# Side-chain requirements of a minibinder for a DUF3291 protein

The starting design is a 71-residue minibinder with four helices and a short terminal loop, set against a DUF3291 domain-containing protein from Gammaproteobacteria. All structures and binding outcomes described here are computed predictions, not measurements.

Target sequence: MHYHLAQLNVAQLLQPIDHPDTREFKDNLSRINALAETSEGFIWRLKDAEEAAQPPVFPEEPTIISTLSVWTSPELLKNYVYKTEHGTFFKRRKAWFAPQTVANYVLWWIPVGHHPTNAKARERLLHLRQHGETEFAFSFRQIIYPQE

Starting design: SEEEEYKESMRFLNSLKAKHGLTDEDFELFSAWWLAVDNDDKEAAKIFEENYKDRVLKILSDYGLFIYFLF

Folding the sequences together gives this model.
């Protein structure tokens, strides 16, 4: 069976997404998403009506935002991160996001042609936080490849 | 000003060092890379691409720093 890499990351905003102090981040978000979408190895991300049609990953914490995407490999996702102009987009990141003390992203394998949901991504992130890296949920600290 | 931008960058970077427990050695490389990208220093960025990319990626992986750069 062939697999793609699913990725969820979360961040805690200091202010709600529509707050004036968050406007710069919000205005840059479409450029960040377009950069990912044109990167080698990008397959899909949760957006638009499909995103609006499901609960957020943490509905109890409305200032937690998330990005849910699918990539062909962990190496191409790492390369996107390395080659992205993050400094110019995120030099003001501390103005928008609180520090976090637990795992802020999770990776897992999904069959080719499948897309994850927020509910399943939440399950993967919580599993990683509770158990560390496993075949069900891992991070770049320890990539666990699927069996055949 | 440039001085205030540098101070703001260093406050951010030092907060990451403290939160994620980077060693002095790893922080030196990580912060130099981050500042090269933030300042659009193309000459430095080329040096990092040619010589330090795998070490930077390992730092981002080992310390859980990818969230600041994922999107």

The binder's first helix lies against target K94, its second against Y82, G87 and K91, and its third against K78, N79 and Y82. Its fourth helix and terminal loop reach target V81, R93, Y105 and their neighbours. Each candidate is made from, and compared with, the best design so far, called the parent.

1. The mutation I67Q replaces a fourth-helix isoleucine that rests against target N104. The sequence containing it is predicted to bind more tightly and becomes the parent. Q67 makes a backbone hydrogen bond to target N104 and leans on Y105, while binder F12 and W34 gain target F90 and binder D38 forms a salt bridge with target K91. A polar side chain may suit this site better than a branched hydrocarbon.

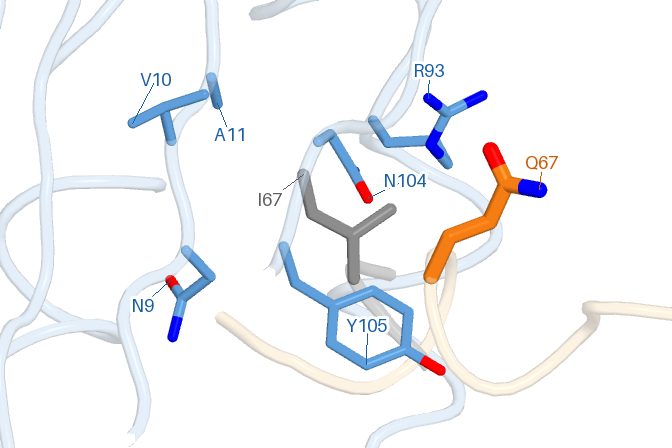
I67Q near target N9, N104 and Y105, with the old side chain in gray, the new one in orange and target residues in blue. Throughout, dashed lines are the polar contacts of just the one model drawn; only those that persist from model to model count as bonds in the text.

2. W34Y exchanges a second-helix tryptophan, in contact with target F90 and K91, for a smaller aromatic residue. If the binder takes on this mutation, its predicted engagement is about the same, and the parent stands. Y34 keeps target F90 but gives up K91, suggesting that the larger ring is dispensable here.

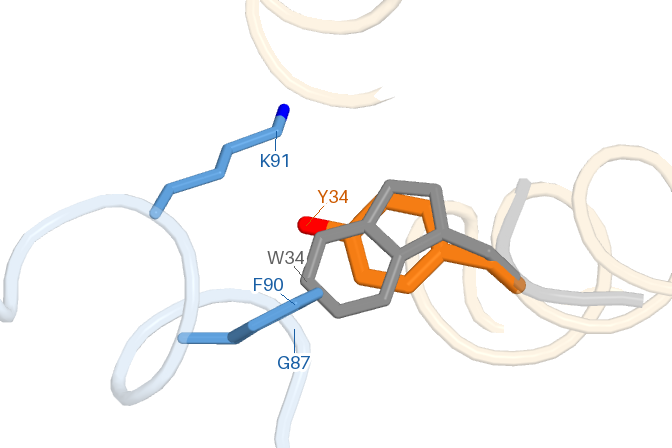
W34Y beside target G87, F90 and K91.

3. D62W+L70F alters a third-helix aspartate that grazes target R141 and a terminal-loop leucine lying against target N9 and Y105. When the pair is modeled, the complex is strongly destabilized, and neither mutation is kept. No reliable binding arrangement emerges. Phenylalanine may crowd the leucine's site, or tryptophan may suit a peripheral position poorly, but their effects cannot be separated.

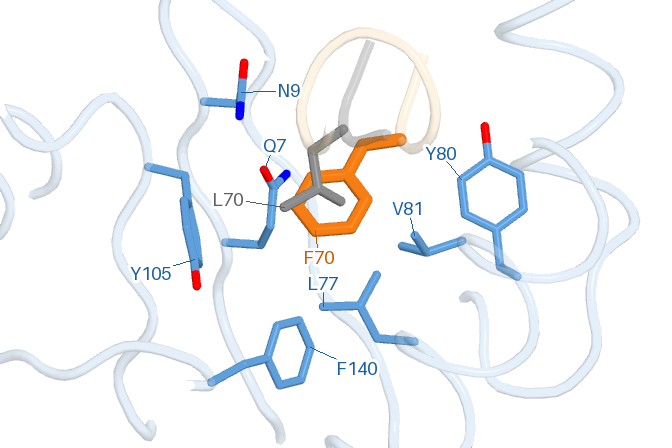
L70F among target N9, V81, Y105 and F140.

4. In F12R+S61W, the first-helix phenylalanine being replaced touches target F90, while the third-helix serine hydrogen bonds to target K78 and touches F140. This variant is predicted to bind worse and is set aside. The binder shifts, with R12 bonding to the backbone of target R92 and W61 lying on target K78 and F140. Binder W33 leaves target Y82 and the salt bridge to target K91 breaks, so the displacement may cost more than the new contacts return.

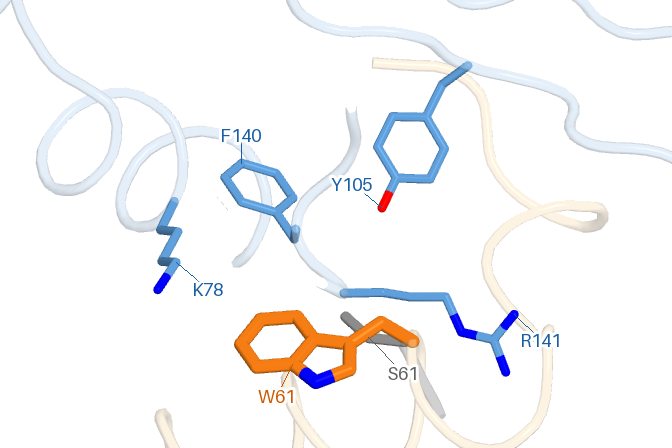
S61W near target K78 and F140, with the old binder laid onto the new pose.

5. F66S puts serine in place of a fourth-helix phenylalanine surrounded by target K78, V81, Y105 and F140. The sequence containing it is predicted to bind far more loosely and is dropped. The binder can no longer be placed with confidence. The ring probably fills a largely nonpolar hollow that a small polar residue would leave empty.

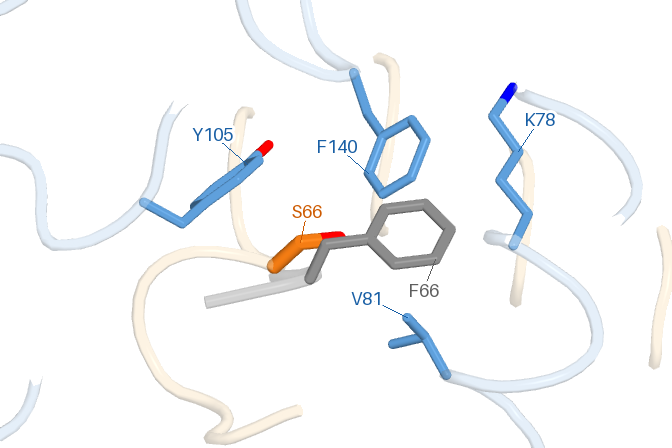
F66S among target K78, V81, Y105 and F140.

6. L60M changes a third-helix leucine that has no consistent contact with the target. With this mutation, engagement is expected to be enhanced, and it joins I67Q in the parent. M60 only brushes target V81, and binder D38 loses its packing against target K91. These contacts do not explain the gain, although a flexible methionine might settle better within the binder.

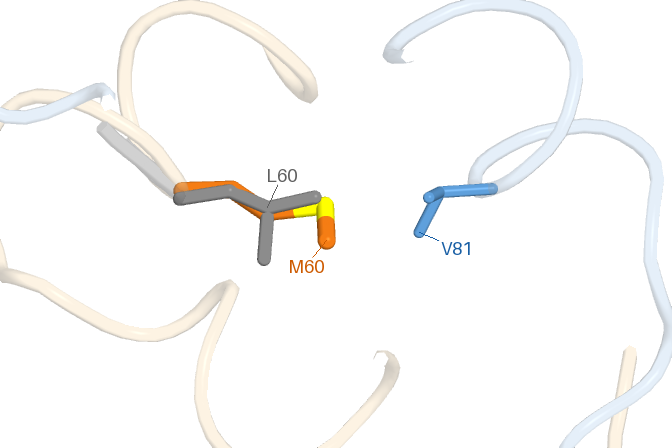
L60M beside target V81.

7. K53T shortens a third-helix lysine that hydrogen bonds to target N79, lies along Y82 and sits near the like charge of K83. When K53T is modeled, the complex is severely destabilized, so lysine stays. No dependable pose is found. Threonine is probably too short to cover the target's tyrosine and reach its asparagine, a loss that relief of charge repulsion would not offset.

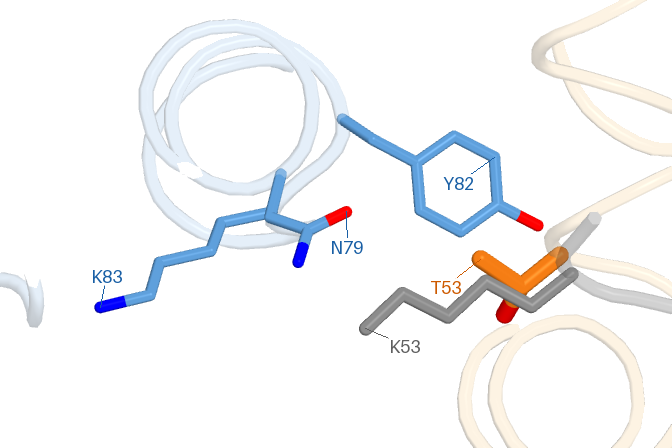
K53T facing target N79, Y82 and K83.

8. F71S changes the binder's last residue, which contacts target F25, F89, R93 and F97 and makes a backbone hydrogen bond to T67. For this variant, predicted binding is far worse, and the parent is retained. In a shifted pose, S71 makes backbone hydrogen bonds to target N9 and T67 but packs only against F89. Those bonds apparently cannot replace a buried aromatic ring.

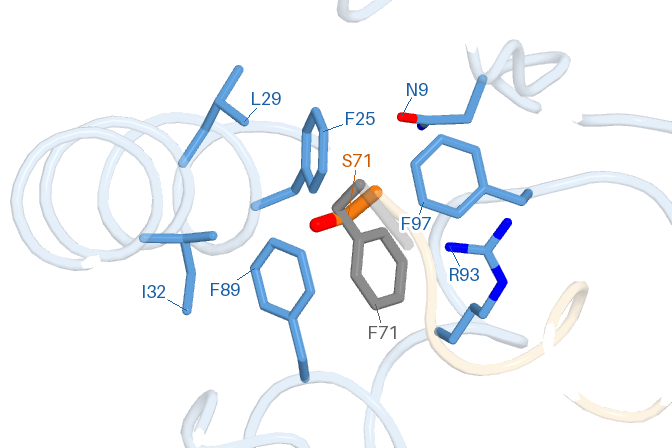
F71S among target F25, F89, R93 and F97.

9. Y68F removes the hydroxyl from a fourth-helix tyrosine resting on target F90. The resulting sequence is predicted to bind much more loosely and is not carried forward. Its placement on the target becomes uncertain. The parent's contacts offer no explanation, since they include no hydrogen bond from this hydroxyl to the target.

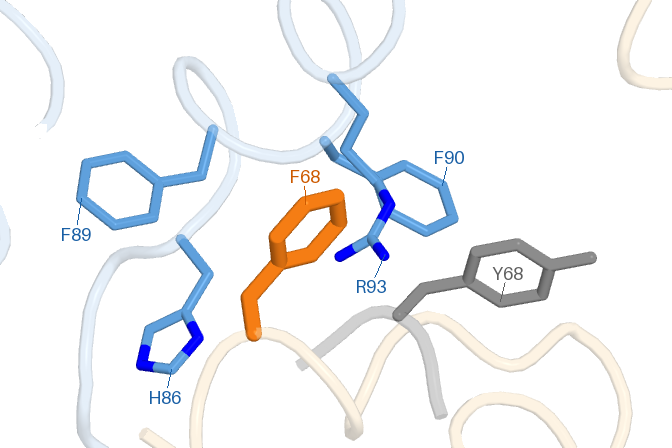
Y68F near target H86, F89, F90 and R93, with the variant laid onto the parent's pose.

10. L57R introduces a positive charge where a third-helix leucine meets target K78 and Y82. If the binder takes on L57R, its engagement is expected to be impaired, so leucine remains. R57 keeps both contacts and adds a hydrogen bond to target N79, while binder F71 loses target F89. Placing a charge beside the target's lysine may outweigh the added bond.

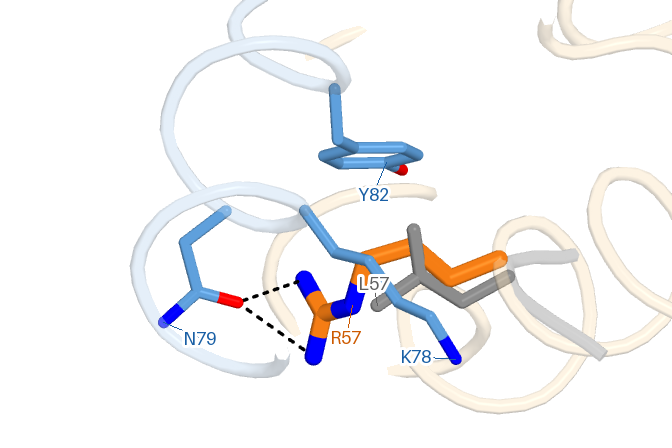
L57R against target K78, N79 and Y82.

11. S61E+F69L replaces the serine that meets target K78 and F140, along with a fourth-helix phenylalanine touching target V81, H86 and F90. When both are modeled, the complex is essentially unaffected, and the parent is unchanged. E61 forms a salt bridge with target K78 but loses F140, while L69 keeps target V81 and F90 but loses its packing and backbone bond to H86. The mutations may each be neutral, or they may cancel.

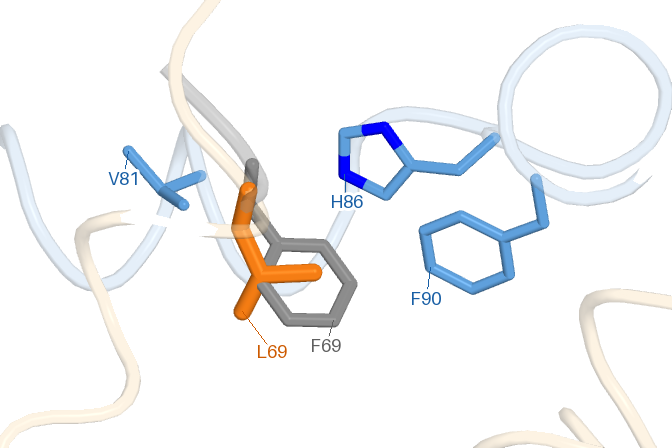
F69L beside target V81, H86 and F90.

12. F48I+S61T places β-branched residues in the third helix, where F48 skims target Y82 and S61 contacts target K78 and F140. For this variant, computed binding is worse, and the pair is discarded. I48 still skims the tyrosine, and T61 keeps the hydrogen bond to target K78 but loses F140. Branching near the backbone tends to disfavor helices and could contribute at either position.

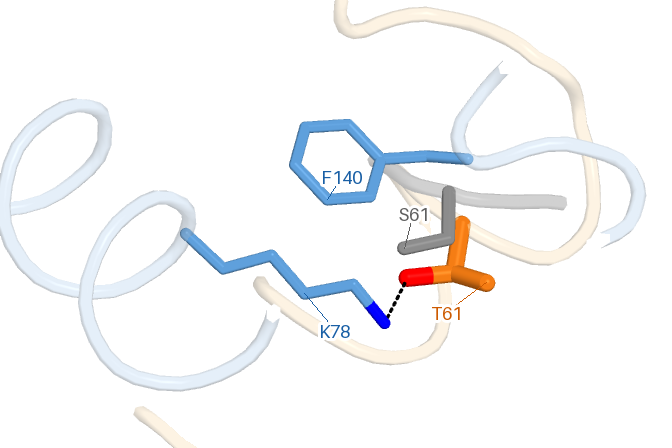
S61T beside target K78 and F140.

13. S9N enlarges a first-helix serine that hydrogen bonds to target K91. The sequence containing S9N binds with about the same predicted tightness and does not displace the parent. Binder N9 has no lasting target contact, but binder E5 gains a salt bridge to target K91, which may compensate for the lost bond.

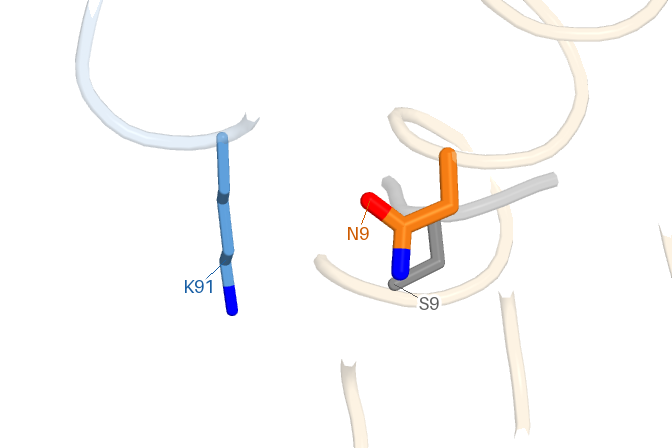
S9N near target K91.

14. K53L substitutes a nonpolar residue for the lysine that bonds to target N79 and lies on Y82. Engagement is expected to be greatly impaired, and the mutation is rejected. As with threonine, no convincing complex forms. Since leucine favors helices and offers hydrophobic surface, the two results suggest that lysine's reach and terminal amine are what matter.

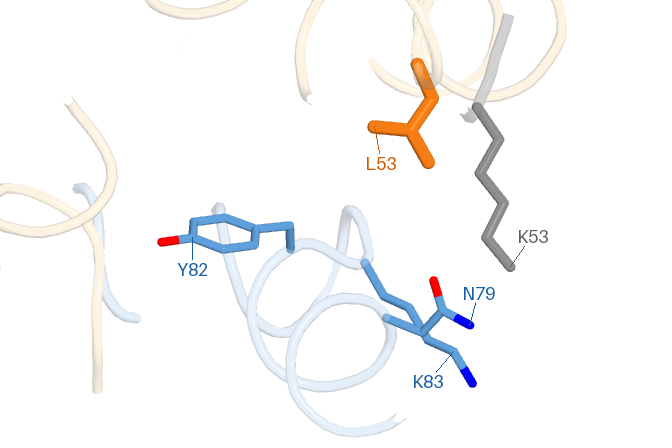
K53L facing target N79, Y82 and K83.

15. F71G removes the terminal side chain that sits among target F25, F89, R93 and F97. When it is modeled, the complex is markedly destabilized, and phenylalanine is kept. G71 makes only glancing contact with target N9, H86, F89 and R93. Together with the serine variant, this points to a pocket that needs filling.

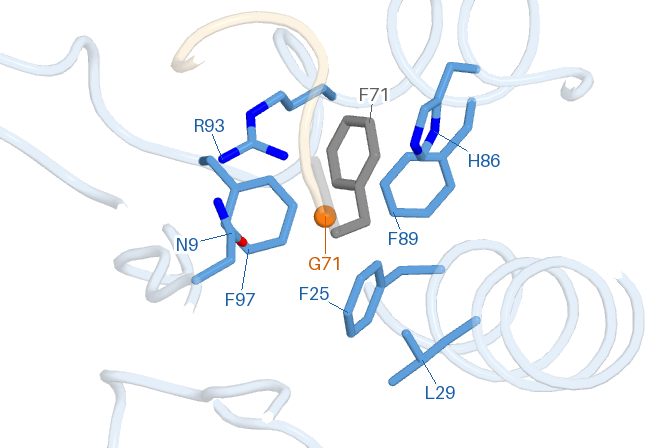
F71G among target N9, F25, F89, R93 and F97.

16. L57M offers an unbranched nonpolar side chain in place of the leucine against target K78 and Y82. This variant is predicted to bind worse, leaving the parent in place. M57 touches the same residues, although binder F69 loses target F90 and binder F71 trades target F97 for I32. Arginine and methionine are both longer and more flexible than leucine, so shape may explain this position better than charge alone.

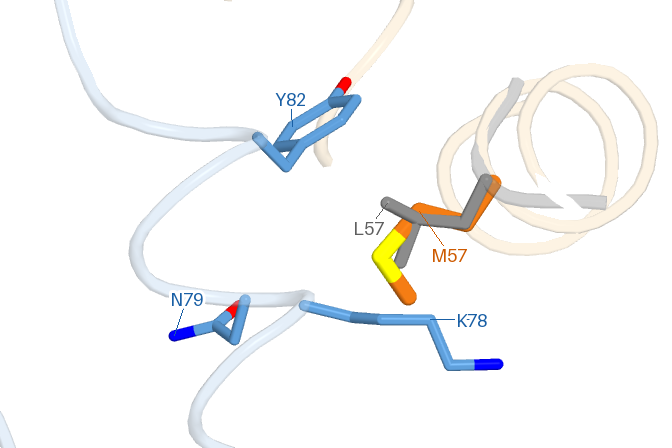
L57M against target K78, N79 and Y82.

17. W34Y+F48L changes the second-helix tryptophan, now touching target G87, F90 and K91, and the third-helix phenylalanine at the edge of target Y82. The sequence containing both is predicted to bind more tightly and becomes the parent. Y34 rests on target F90 and hydrogen bonds to R93, while L48 remains marginal. Binder W33 also bonds to the backbone of target Y82, and binder L70 gains target V81. W34Y was neutral in an earlier parent and F48L is untested alone, so the credit belongs to the pair.

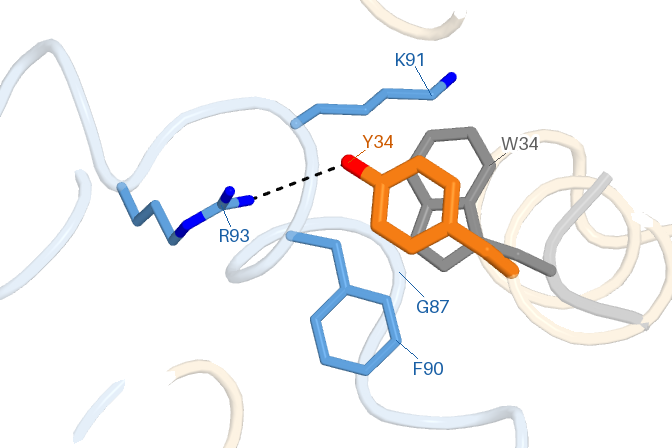
W34Y beside target G87, F90, K91 and R93.

18. F71Y adds a hydroxyl to the terminal ring, which in this parent contacts target F89, R93 and F97. If the binder takes on F71Y, its engagement is expected to be preserved, and the parent stays as it is. Y71 instead lies against target I32 and F90, with a backbone hydrogen bond to T67. The pocket seems to accept an aromatic ring in more than one arrangement.

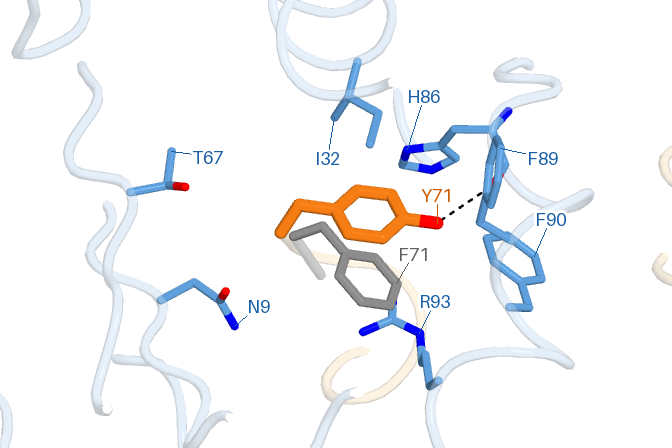
F71Y among target I32, T67, F89, F90 and R93.

19. D38V replaces a second-helix aspartate that touches target K91 and makes a backbone hydrogen bond to it. When D38V is modeled, the complex is stabilized, and the mutation is adopted. V38 retains both interactions and adds contact with target F90. The aspartate forms no salt bridge in this parent, so trading its charge for nonpolar surface beside an aromatic ring probably sacrifices little.

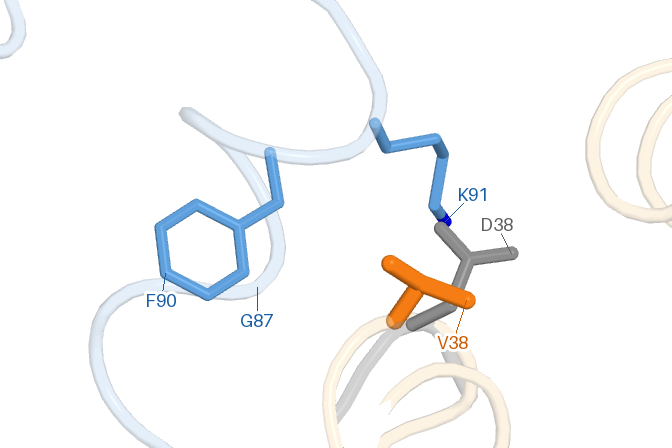
D38V beside target G87, F90 and K91.

The best design of the series carries W34Y+D38V+F48L+L60M+I67Q. It ranks far above the start in predicted binding, and its interface is modeled with confidence.

Final design: SEEEEYKESMRFLNSLKAKHGLTDEDFELFSAWYLAVVNDDKEAAKILEENYKDRVLKIMSDYGLFQYFLF

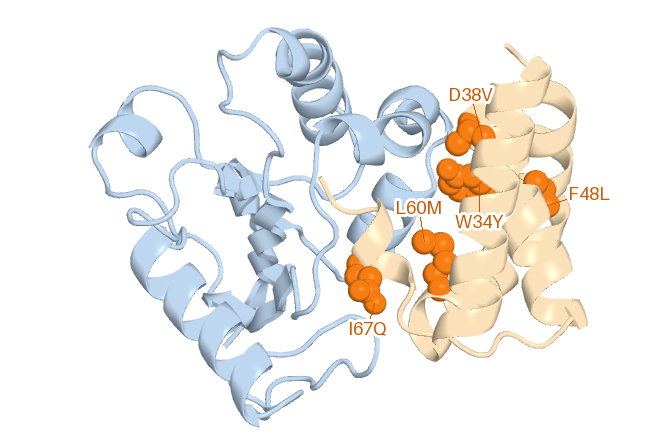
The final complex, with the target in pale blue, the binder in pale orange and side chains that differ from the start as orange spheres.

The predictions favor a binder that anchors aromatic side chains in two regions of this target. Binder F66 occupies the hollow formed by target K78, V81, Y105 and F140, while position 71 needs phenylalanine or tyrosine near target F89 and F90. Around target N79 and Y82, the preferred binder residues are lysine at 53, for its reach and hydrogen bond, and leucine at 57, apparently for its shape. Tyrosine is strongly preferred to phenylalanine at binder position 68, for reasons the contacts leave open.

Around these anchors, the predictions favor glutamine at binder position 67 beside target N104 and Y105, valine at 38 against target F90 and K91, and methionine at 60. Binder Y34 and L48 are favored as a pair, though neither has a firm target contact in the final complex. Binder position 9 tolerates asparagine, and S61E+F69L is tolerated jointly. The changes to avoid are small residues at the aromatic anchors, shorter uncharged residues at 53 and long flexible ones at 57, along with the combinations D62W+L70F, F12R+S61W and F48I+S61T, whose individual effects remain unresolved.